Antibody variants against Exodeoxyribonuclease VIII

A methionine, flanked in sequence by aspartates and a glutamate, sits on a helix of Exodeoxyribonuclease VIII from Pseudomonadota, putting a greasy side chain in acidic company. This protein was the target for an antibody Fv, made of a heavy chain (HC) and a light chain (LC).

Target sequence: MKNKAVRQYHLADHRNRVEAAINSLPNPGDPEAAESFAKAEGVLNTAKRYLGDELYDQFRITLDDMKPEYVG

Starting design: VH: EVQLVQSGAEVKKPGSSVKVSCKASGGTFSTQSVSWVRQAPGQGLEWMGVIYAKYGKANYAQKFQGRVTITADESTSTAYMELSSLRSEDTAVYYCARKGKPEESKRKQTYWGQGTLVTVSS VL: NFMLTQPHSVSESPGKTVTISCTRSSGQFSSRFIQWYQQRPGSAPTTVIYDGSQRSSGVPDRFSGSIDSSSNSASLTISGLKTEDEADYYCQSYDISTLTWVFGGGTKLTVL

Structure prediction before any mutation:
Amino acid sequence: MKNKAVRQYHLADHRNRVEAAINSLPNPGDPEAAESFAKAEGVLNTAKRYLGDELYDQFRITLDDMKPEYVG
Amino acid sequence: EVQLVQSGAEVKKPGSSVKVSCKASGGTFSTQSVSWVRQAPGQGLEWMGVIYAKYGKANYAQKFQGRVTITADESTSTAYMELSSLRSEDTAVYYCARKGKPEESKRKQTYWGQGTLVTVSS
Amino acid sequence: NFMLTQPHSVSESPGKTVTISCTRSSGQFSSRFIQWYQQRPGSAPTTVIYDGSQRSSGVPDRFSGSIDSSSNSASLTISGLKTEDEADYYCQSYDISTLTWVFGGGTKLTVL
Repeated sequence: MKNKAVRQYHLADHRNRVEAAINSLPNPGDPEAAESFAKAEGVLNTAKRYLGDELYDQFRITLDDMKPEYVG
Repeated sequence: EVQLVQSGAEVKKPGSSVKVSCKASGGTFSTQSVSWVRQAPGQGLEWMGVIYAKYGKANYAQKFQGRVTITADESTSTAYMELSSLRSEDTAVYYCARKGKPEESKRKQTYWGQGTLVTVSS
Repeated sequence: NFMLTQPHSVSESPGKTVTISCTRSSGQFSSRFIQWYQQRPGSAPTTVIYDGSQRSSGVPDRFSGSIDSSSNSASLTISGLKTEDEADYYCQSYDISTLTWVFGGGTKLTVL
């Protein structure tokens, strides 16, 4: 019970961090857009062990779809 | 210029399946997602799902989970949507759509296919 | 999961201004994901506004988009209405929590 509750807390916390990073991205043409995108990738990488494979893959795919607009 | 060209209209019987194609010309699929959206007569736009061709992964709207399969063939730059167990309420125009790439004239906007009318009648 | 609510129809006279609202039921909008589409009868939709406020190429500057955080709504405003603006208008956003597209119900604009 407690170990499951701790894992659910960490999943929810890291999911929220990834969602916030994506939601706070500036427009791709704005100053520091590429740096902000790299930060969002870093948040996702840190979250990987907590999200599980399926949710991580979905976020990774979403960021990869966005990436050409931010970093070329 | 990129165009999304869809297969022609189809008339189907209830209980059958339909497979609609969407071919990209003037661009590639390998780095972009393709979504499918339908519109019943006189109704609004309804998102069905997406294929991320590079990864071979699809994500479906809950309403269509279990009846829809979305696939892509990178070698032909073609995405497919197959809807099974058709009912009369599946009569709609089916569109494919994708976001424009940075180098394309509709960057960050949406390219839409011309639409495919699927009529389900007995 | 959230819904986007638009008025079913709006009407106004040529030369006047109309605003079409798009209200999100839960959670806050991200401007990064707000699109507005125009659809004429028998045609595919076309983008008029992307990223909440950016006009698509070829769209007249009398079309504008905005977001109001306090009401959790986006708006499409069309000034100097012309008869060719008569169309259906859809807002659309992206649900990051489910990784899905969400459309508003659509608004029929009539120019009288």

Nothing here was measured at the bench: all structures and outcomes were computed. Numbering is sequential along each chain, and residues without an HC or LC label belong to the target. The starting design, which could not be placed reliably on the target, served as the first running best.

In round 1, LC Arg32Lys in CDR-L1 scored above the start and became the running best. The antibody now had a defined pose, with the lysine hydrogen bonding to the backbone of Asn23 and Leu25 and resting against Leu25 and Met66. Its compact ammonium group may fit among backbone carbonyls better than arginine's broad tip.

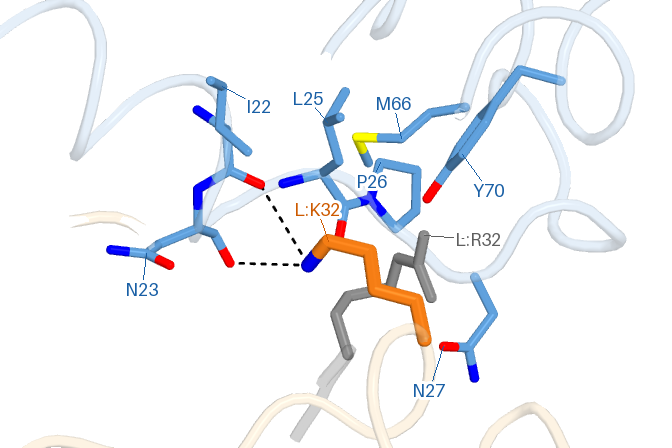
LC Arg32Lys, with the old side chain in gray, the new one in orange, and target residues including Asn23, Leu25 and Met66 in blue. These views use one predicted model apiece and draw its polar contacts as dashes; the text counts only contacts that most of the models share.

Round 2 tried HC Tyr55His in CDR-H2, which was predicted to be advantageous and was carried forward. Tyrosine had lain against Ile61 and Asp64 and hydrogen bonded to the latter. Histidine kept only the hydrogen bond, so the contacts did not explain the gain.

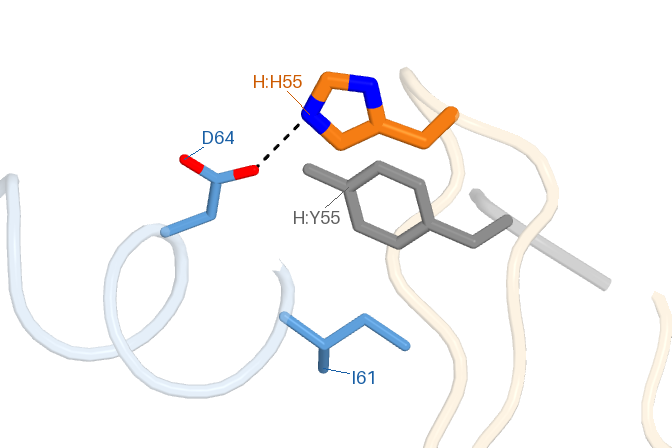
HC Tyr55His beside target Ile61 and Asp64.

LC Lys32Asn, in round 3, scored below the running best, so lysine stayed. Asparagine held on to the Leu25 backbone and added a hydrogen bond to Tyr70, but gave up the Asn23 bond and the packing against Leu25 and Met66, probably for lack of reach. Elsewhere, a salt bridge formed between HC Arg107 and Glu69, while one between HC Lys99 and Asp65 broke.

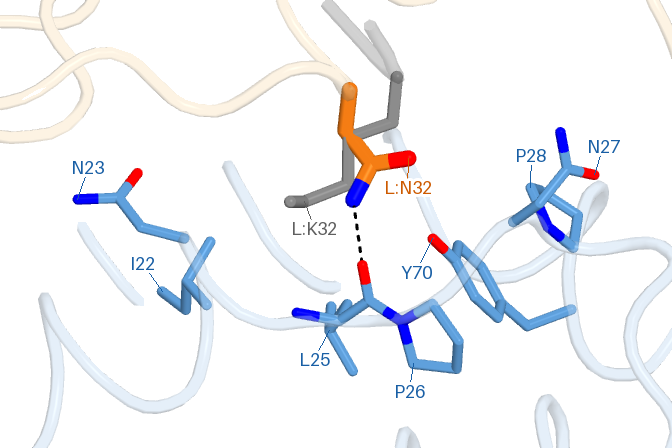
LC Lys32Asn with target Asn23, Leu25 and Tyr70.

Round 4 brought LC Ser31Gly in CDR-L1, and the predicted effect was negative. Serine had hydrogen bonded to Asn27, in a target loop, whereas glycine only grazed it. The missing hydroxyl was a likely cause, although the HC Lys99 bridge also disappeared.

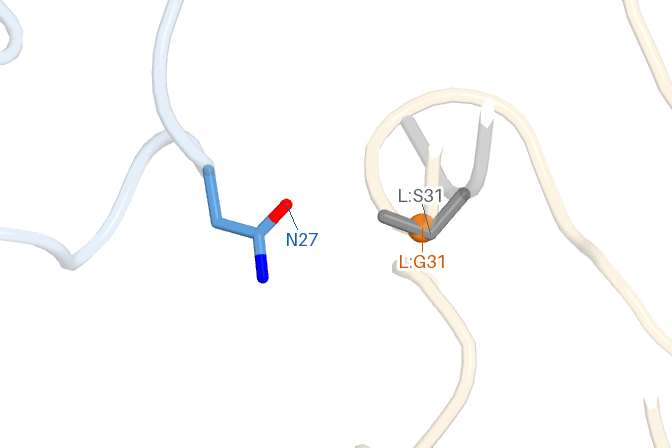
LC Ser31Gly next to target Asn27.

With LC Ser31Asp in round 5, the modelled interaction got much weaker. The Asn27 hydrogen bond and the HC Lys99 bridge were again lost. Bringing a negative charge to this loop without a partner may explain why aspartate fared worse than glycine. Serine was retained.

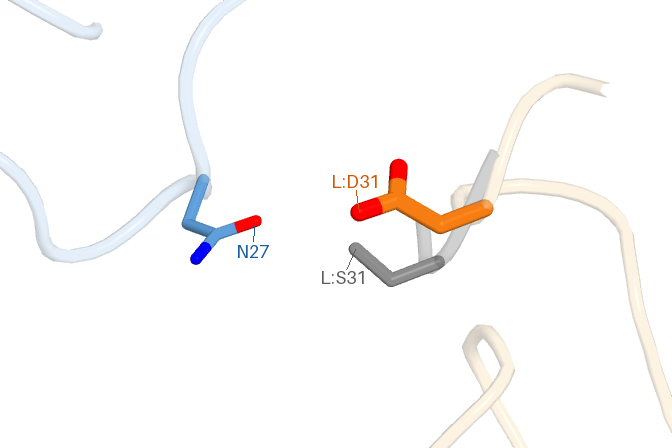
LC Ser31Asp next to target Asn27.

HC Glu103Val, the CDR-H3 mutation of round 6, was expected to hurt and was dropped. Neither side chain touched the target consistently. The HC Lys99 bridge was lost, but no direct contact accounted for the result.

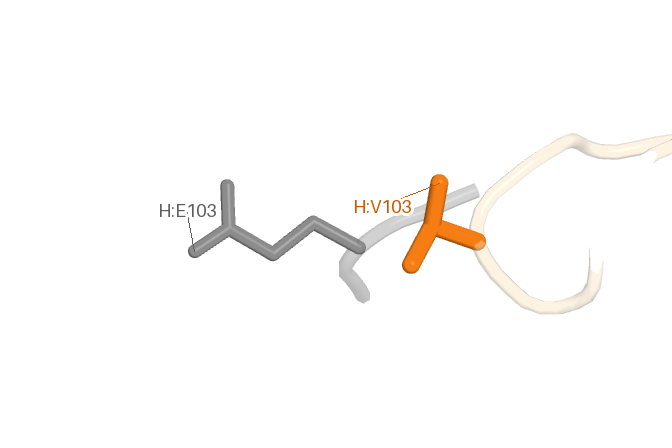
HC Glu103Val, with no target residue near enough to draw.

In round 7, HC Val50Asp in CDR-H2 was predicted to be highly damaging. Valine had merely brushed Ile61, and aspartate made no lasting contact. Yet the pose shifted, and both the HC His55 hydrogen bond and the HC Lys99 bridge were lost. The valine may support the shape of the binding surface in a way that a charged residue cannot.

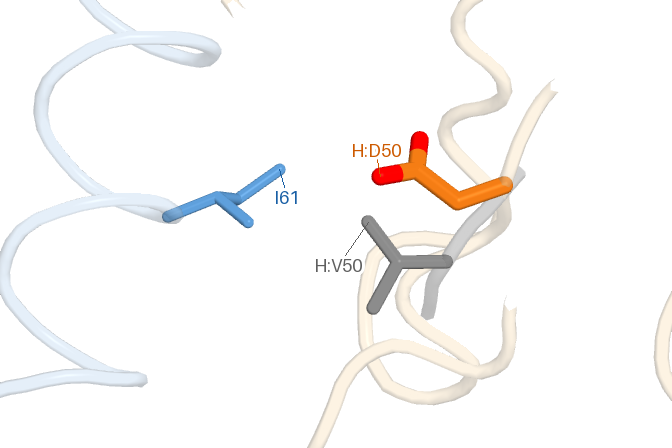
HC Val50Asp near target Ile61.

Round 8 put HC Tyr52Arg into the same loop, and it scored far below the running best. Tyrosine had leaned on Asp64, while arginine packed against both Ile61 and Asp64 and formed a salt bridge with the aspartate. The HC Lys99 bridge broke, but the contacts hardly explained so large a drop. A new charge pair was no guarantee of a better design.

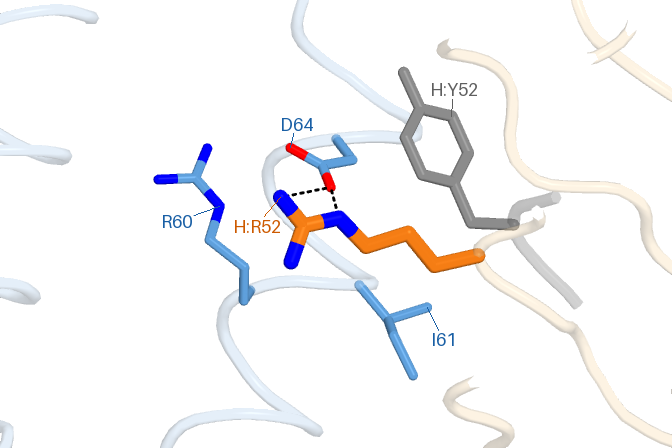
HC Tyr52Arg with target Arg60, Ile61 and Asp64.

For HC Ala58Tyr in round 9, also in CDR-H2, the predicted effect was strongly negative. Alanine had just reached Ile61, and with tyrosine the antibody had no dependable placement. There may have been too little room for a ring.

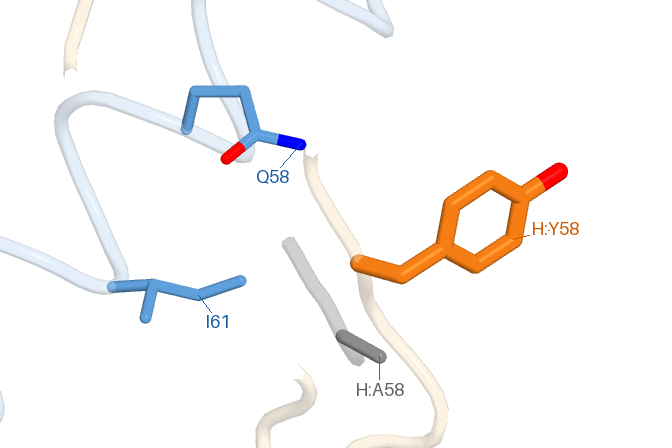
HC Ala58Tyr near target Gln58 and Ile61.

Round 10 tested LC Ser97Phe in CDR-L3, and the modelled interaction got weaker. A backbone hydrogen bond to Arg15 gave way to packing against Arg15, Glu19 and Phe59. New contacts appeared elsewhere with Glu69 and Asn23, but LC Ser31 lost Asn27 and LC Ile96 lost Ile22. Accommodating the ring seemed to cost more than it returned.

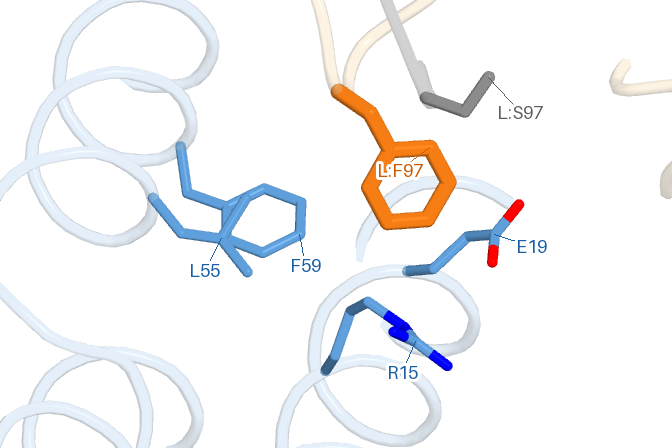
LC Ser97Phe with target Arg15, Glu19 and Phe59, the old binder laid onto the new pose.

LC Ser30Asp, in round 11, scored below the running best. This CDR-L1 serine had skimmed Asn23, and aspartate made similarly faint contact with Ile22 and Asn23. So small a difference offered no clear explanation.

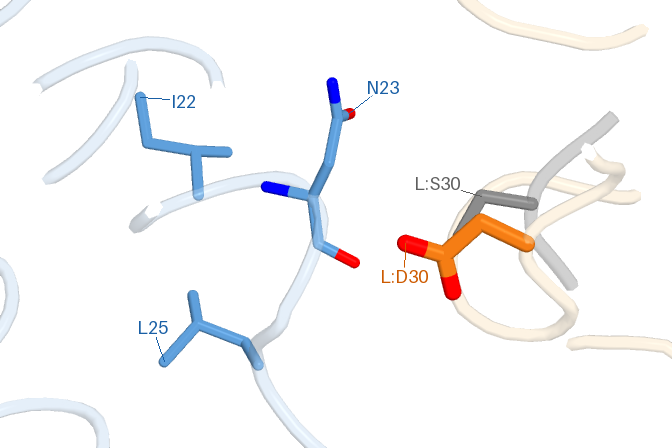
LC Ser30Asp near target Ile22, Asn23 and Leu25.

In round 12, LC Ile96Gln in CDR-L3 was expected to hurt badly. Isoleucine had nestled against Glu19, Ile22 and Phe59, spanning two helical stretches of the target. Glutamine left the pose uncertain, plausibly because a polar amide suits this largely hydrophobic patch poorly.

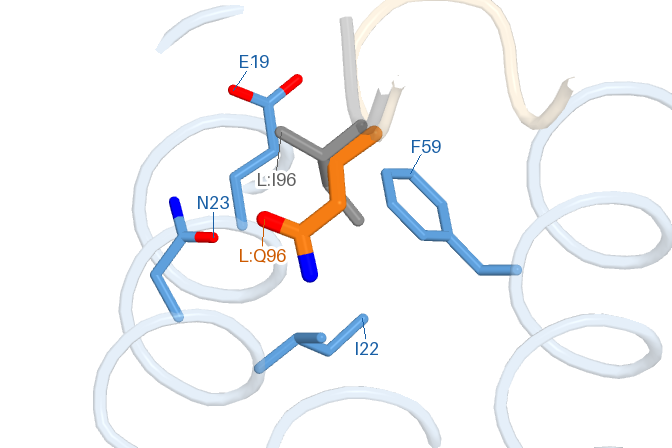
LC Ile96Gln laid onto the earlier pose, with target Glu19, Ile22 and Phe59.

LC Ile96Phe followed in round 13 and scored far below the running best. Again, no reliable pose emerged. Hydrophobicity alone was apparently not enough, and together the two mutations suggested that isoleucine's size and branched shape mattered too.

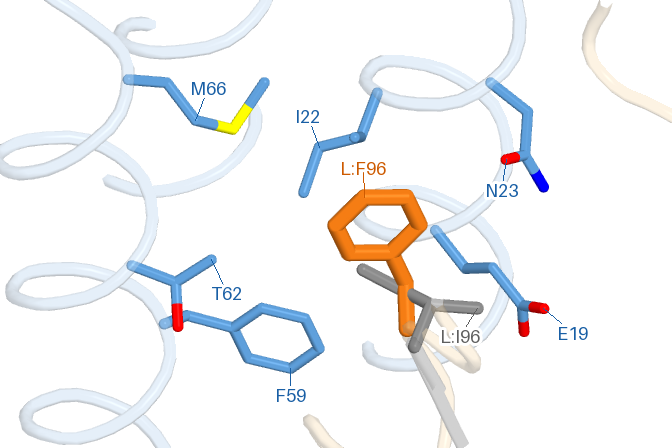
LC Ile96Phe among target Glu19, Ile22, Phe59 and Met66.

Round 14 introduced HC Ser33Lys in CDR-H1, which was predicted to be severely damaging. Serine had hydrogen bonded to Asp65. Lysine could in principle pair with that acid, but the complex lost its defined arrangement, perhaps because the side chain was too long for the gap.

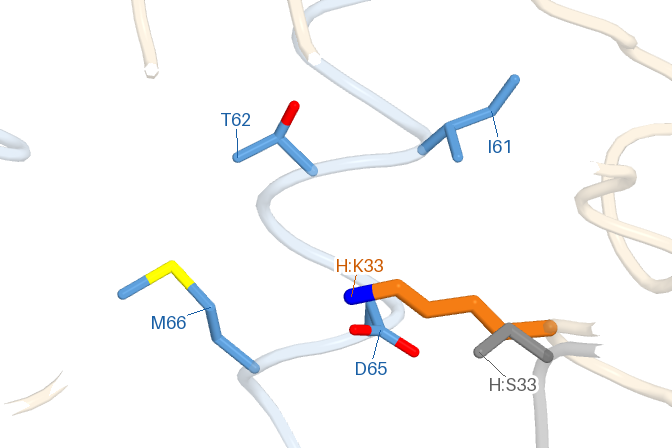
HC Ser33Lys laid onto the earlier pose, with target Thr62, Asp65 and Met66.

LC Phe33Ser, in CDR-L1, had a large negative predicted effect in round 15. The ring had covered Ile22 and Met66, and without it the antibody could not be positioned with confidence. Serine was presumably too small and polar to shield those hydrophobic side chains.

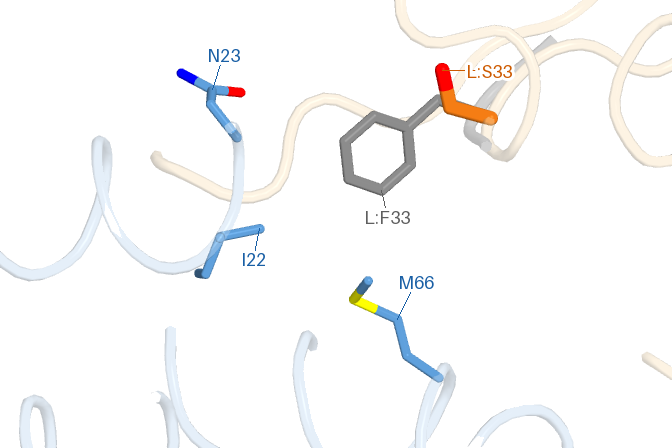
LC Phe33Ser laid onto the earlier pose, with target Ile22, Asn23 and Met66.

With LC Tyr94Phe in round 16, the modelled interaction got much stronger, and this CDR-L3 mutation joined the running best. The ring still lay against Thr62, though its hydrogen bond to that residue was gone. LC Lys32 gained a backbone hydrogen bond to Asn27, LC Ile96 gained packing against Asn23, and LC Asp51 no longer sat close to the like-charged Glu69. Removing the hydroxyl may have let the light chain settle more snugly. The HC Lys99 bridge to Asp65 vanished here too, so its loss alone was a poor explanation for earlier setbacks.

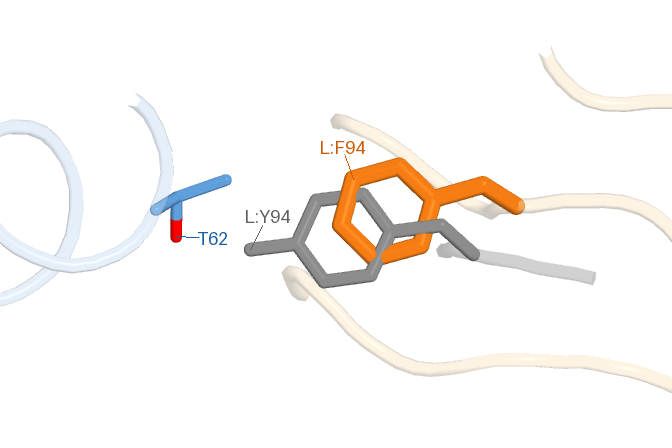
LC Tyr94Phe beside target Thr62.

Round 17 tried LC Ser30Phe, which scored far below the running best and was not kept. Phenylalanine pressed against Asn23 and Leu25, which serine had only grazed. However, the newly gained contacts of LC Lys32 and LC Ile96 were lost, as was HC His55 packing against Asp64. Extra bulk at this edge may have levered the antibody out of its closer fit.

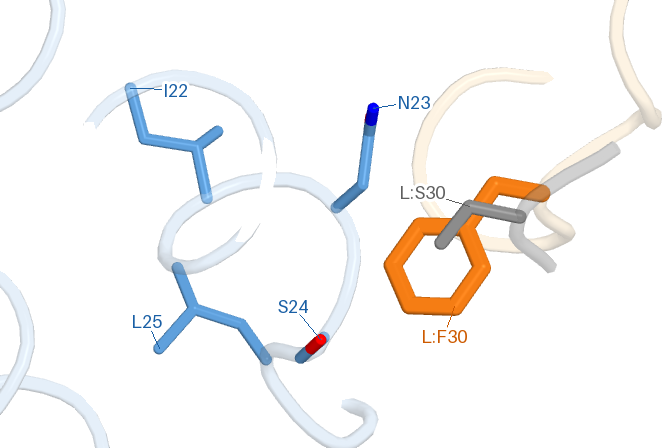
LC Ser30Phe with target Ile22, Asn23, Ser24 and Leu25.

The best design overall combined LC Arg32Lys, HC Tyr55His and LC Tyr94Phe. It scored far above the start and had a confidently predicted interface.

Final design: VH: EVQLVQSGAEVKKPGSSVKVSCKASGGTFSTQSVSWVRQAPGQGLEWMGVIYAKHGKANYAQKFQGRVTITADESTSTAYMELSSLRSEDTAVYYCARKGKPEESKRKQTYWGQGTLVTVSS VL: NFMLTQPHSVSESPGKTVTISCTRSSGQFSSKFIQWYQQRPGSAPTTVIYDGSQRSSGVPDRFSGSIDSSSNSASLTISGLKTEDEADYYCQSFDISTLTWVFGGGTKLTVL

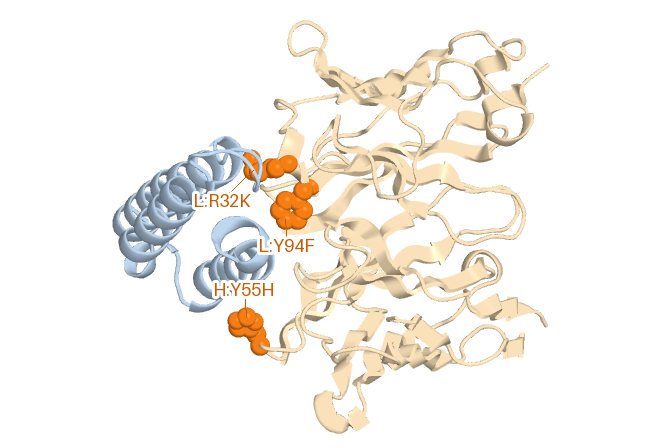
The whole final complex, with the target in pale blue, the binder in pale orange and the side chains that differ from the start as orange spheres.

On the light chain, the predictions favored well-fitted hydrophobic side chains: LC Phe33 over Ile22 and Met66, LC Ile96 against Glu19, Ile22 and Asn23, and LC Phe94, a ring without a hydroxyl, on Thr62. Around the target's loop they favored hydrogen bonding, with the long LC Lys32 reaching the backbone of Ile22, Asn23 and Leu25, and the small LC Ser31 meeting Asn27.

Along the acidic helix, the preferred design used a short hydroxyl at HC Ser33 for Asp65, a histidine at HC position 55 for Asp64, and the ring of HC Tyr52 against Ile61 and Asp65, while HC Lys99 paired with Glu69. The predictions argued against long cationic residues at HC positions 33 and 52, aspartate at HC position 50 or LC positions 30 and 31, and large rings at HC position 58 or LC positions 30, 96 and 97. Overall, they favored side chains that fitted the available space over those that simply added contacts.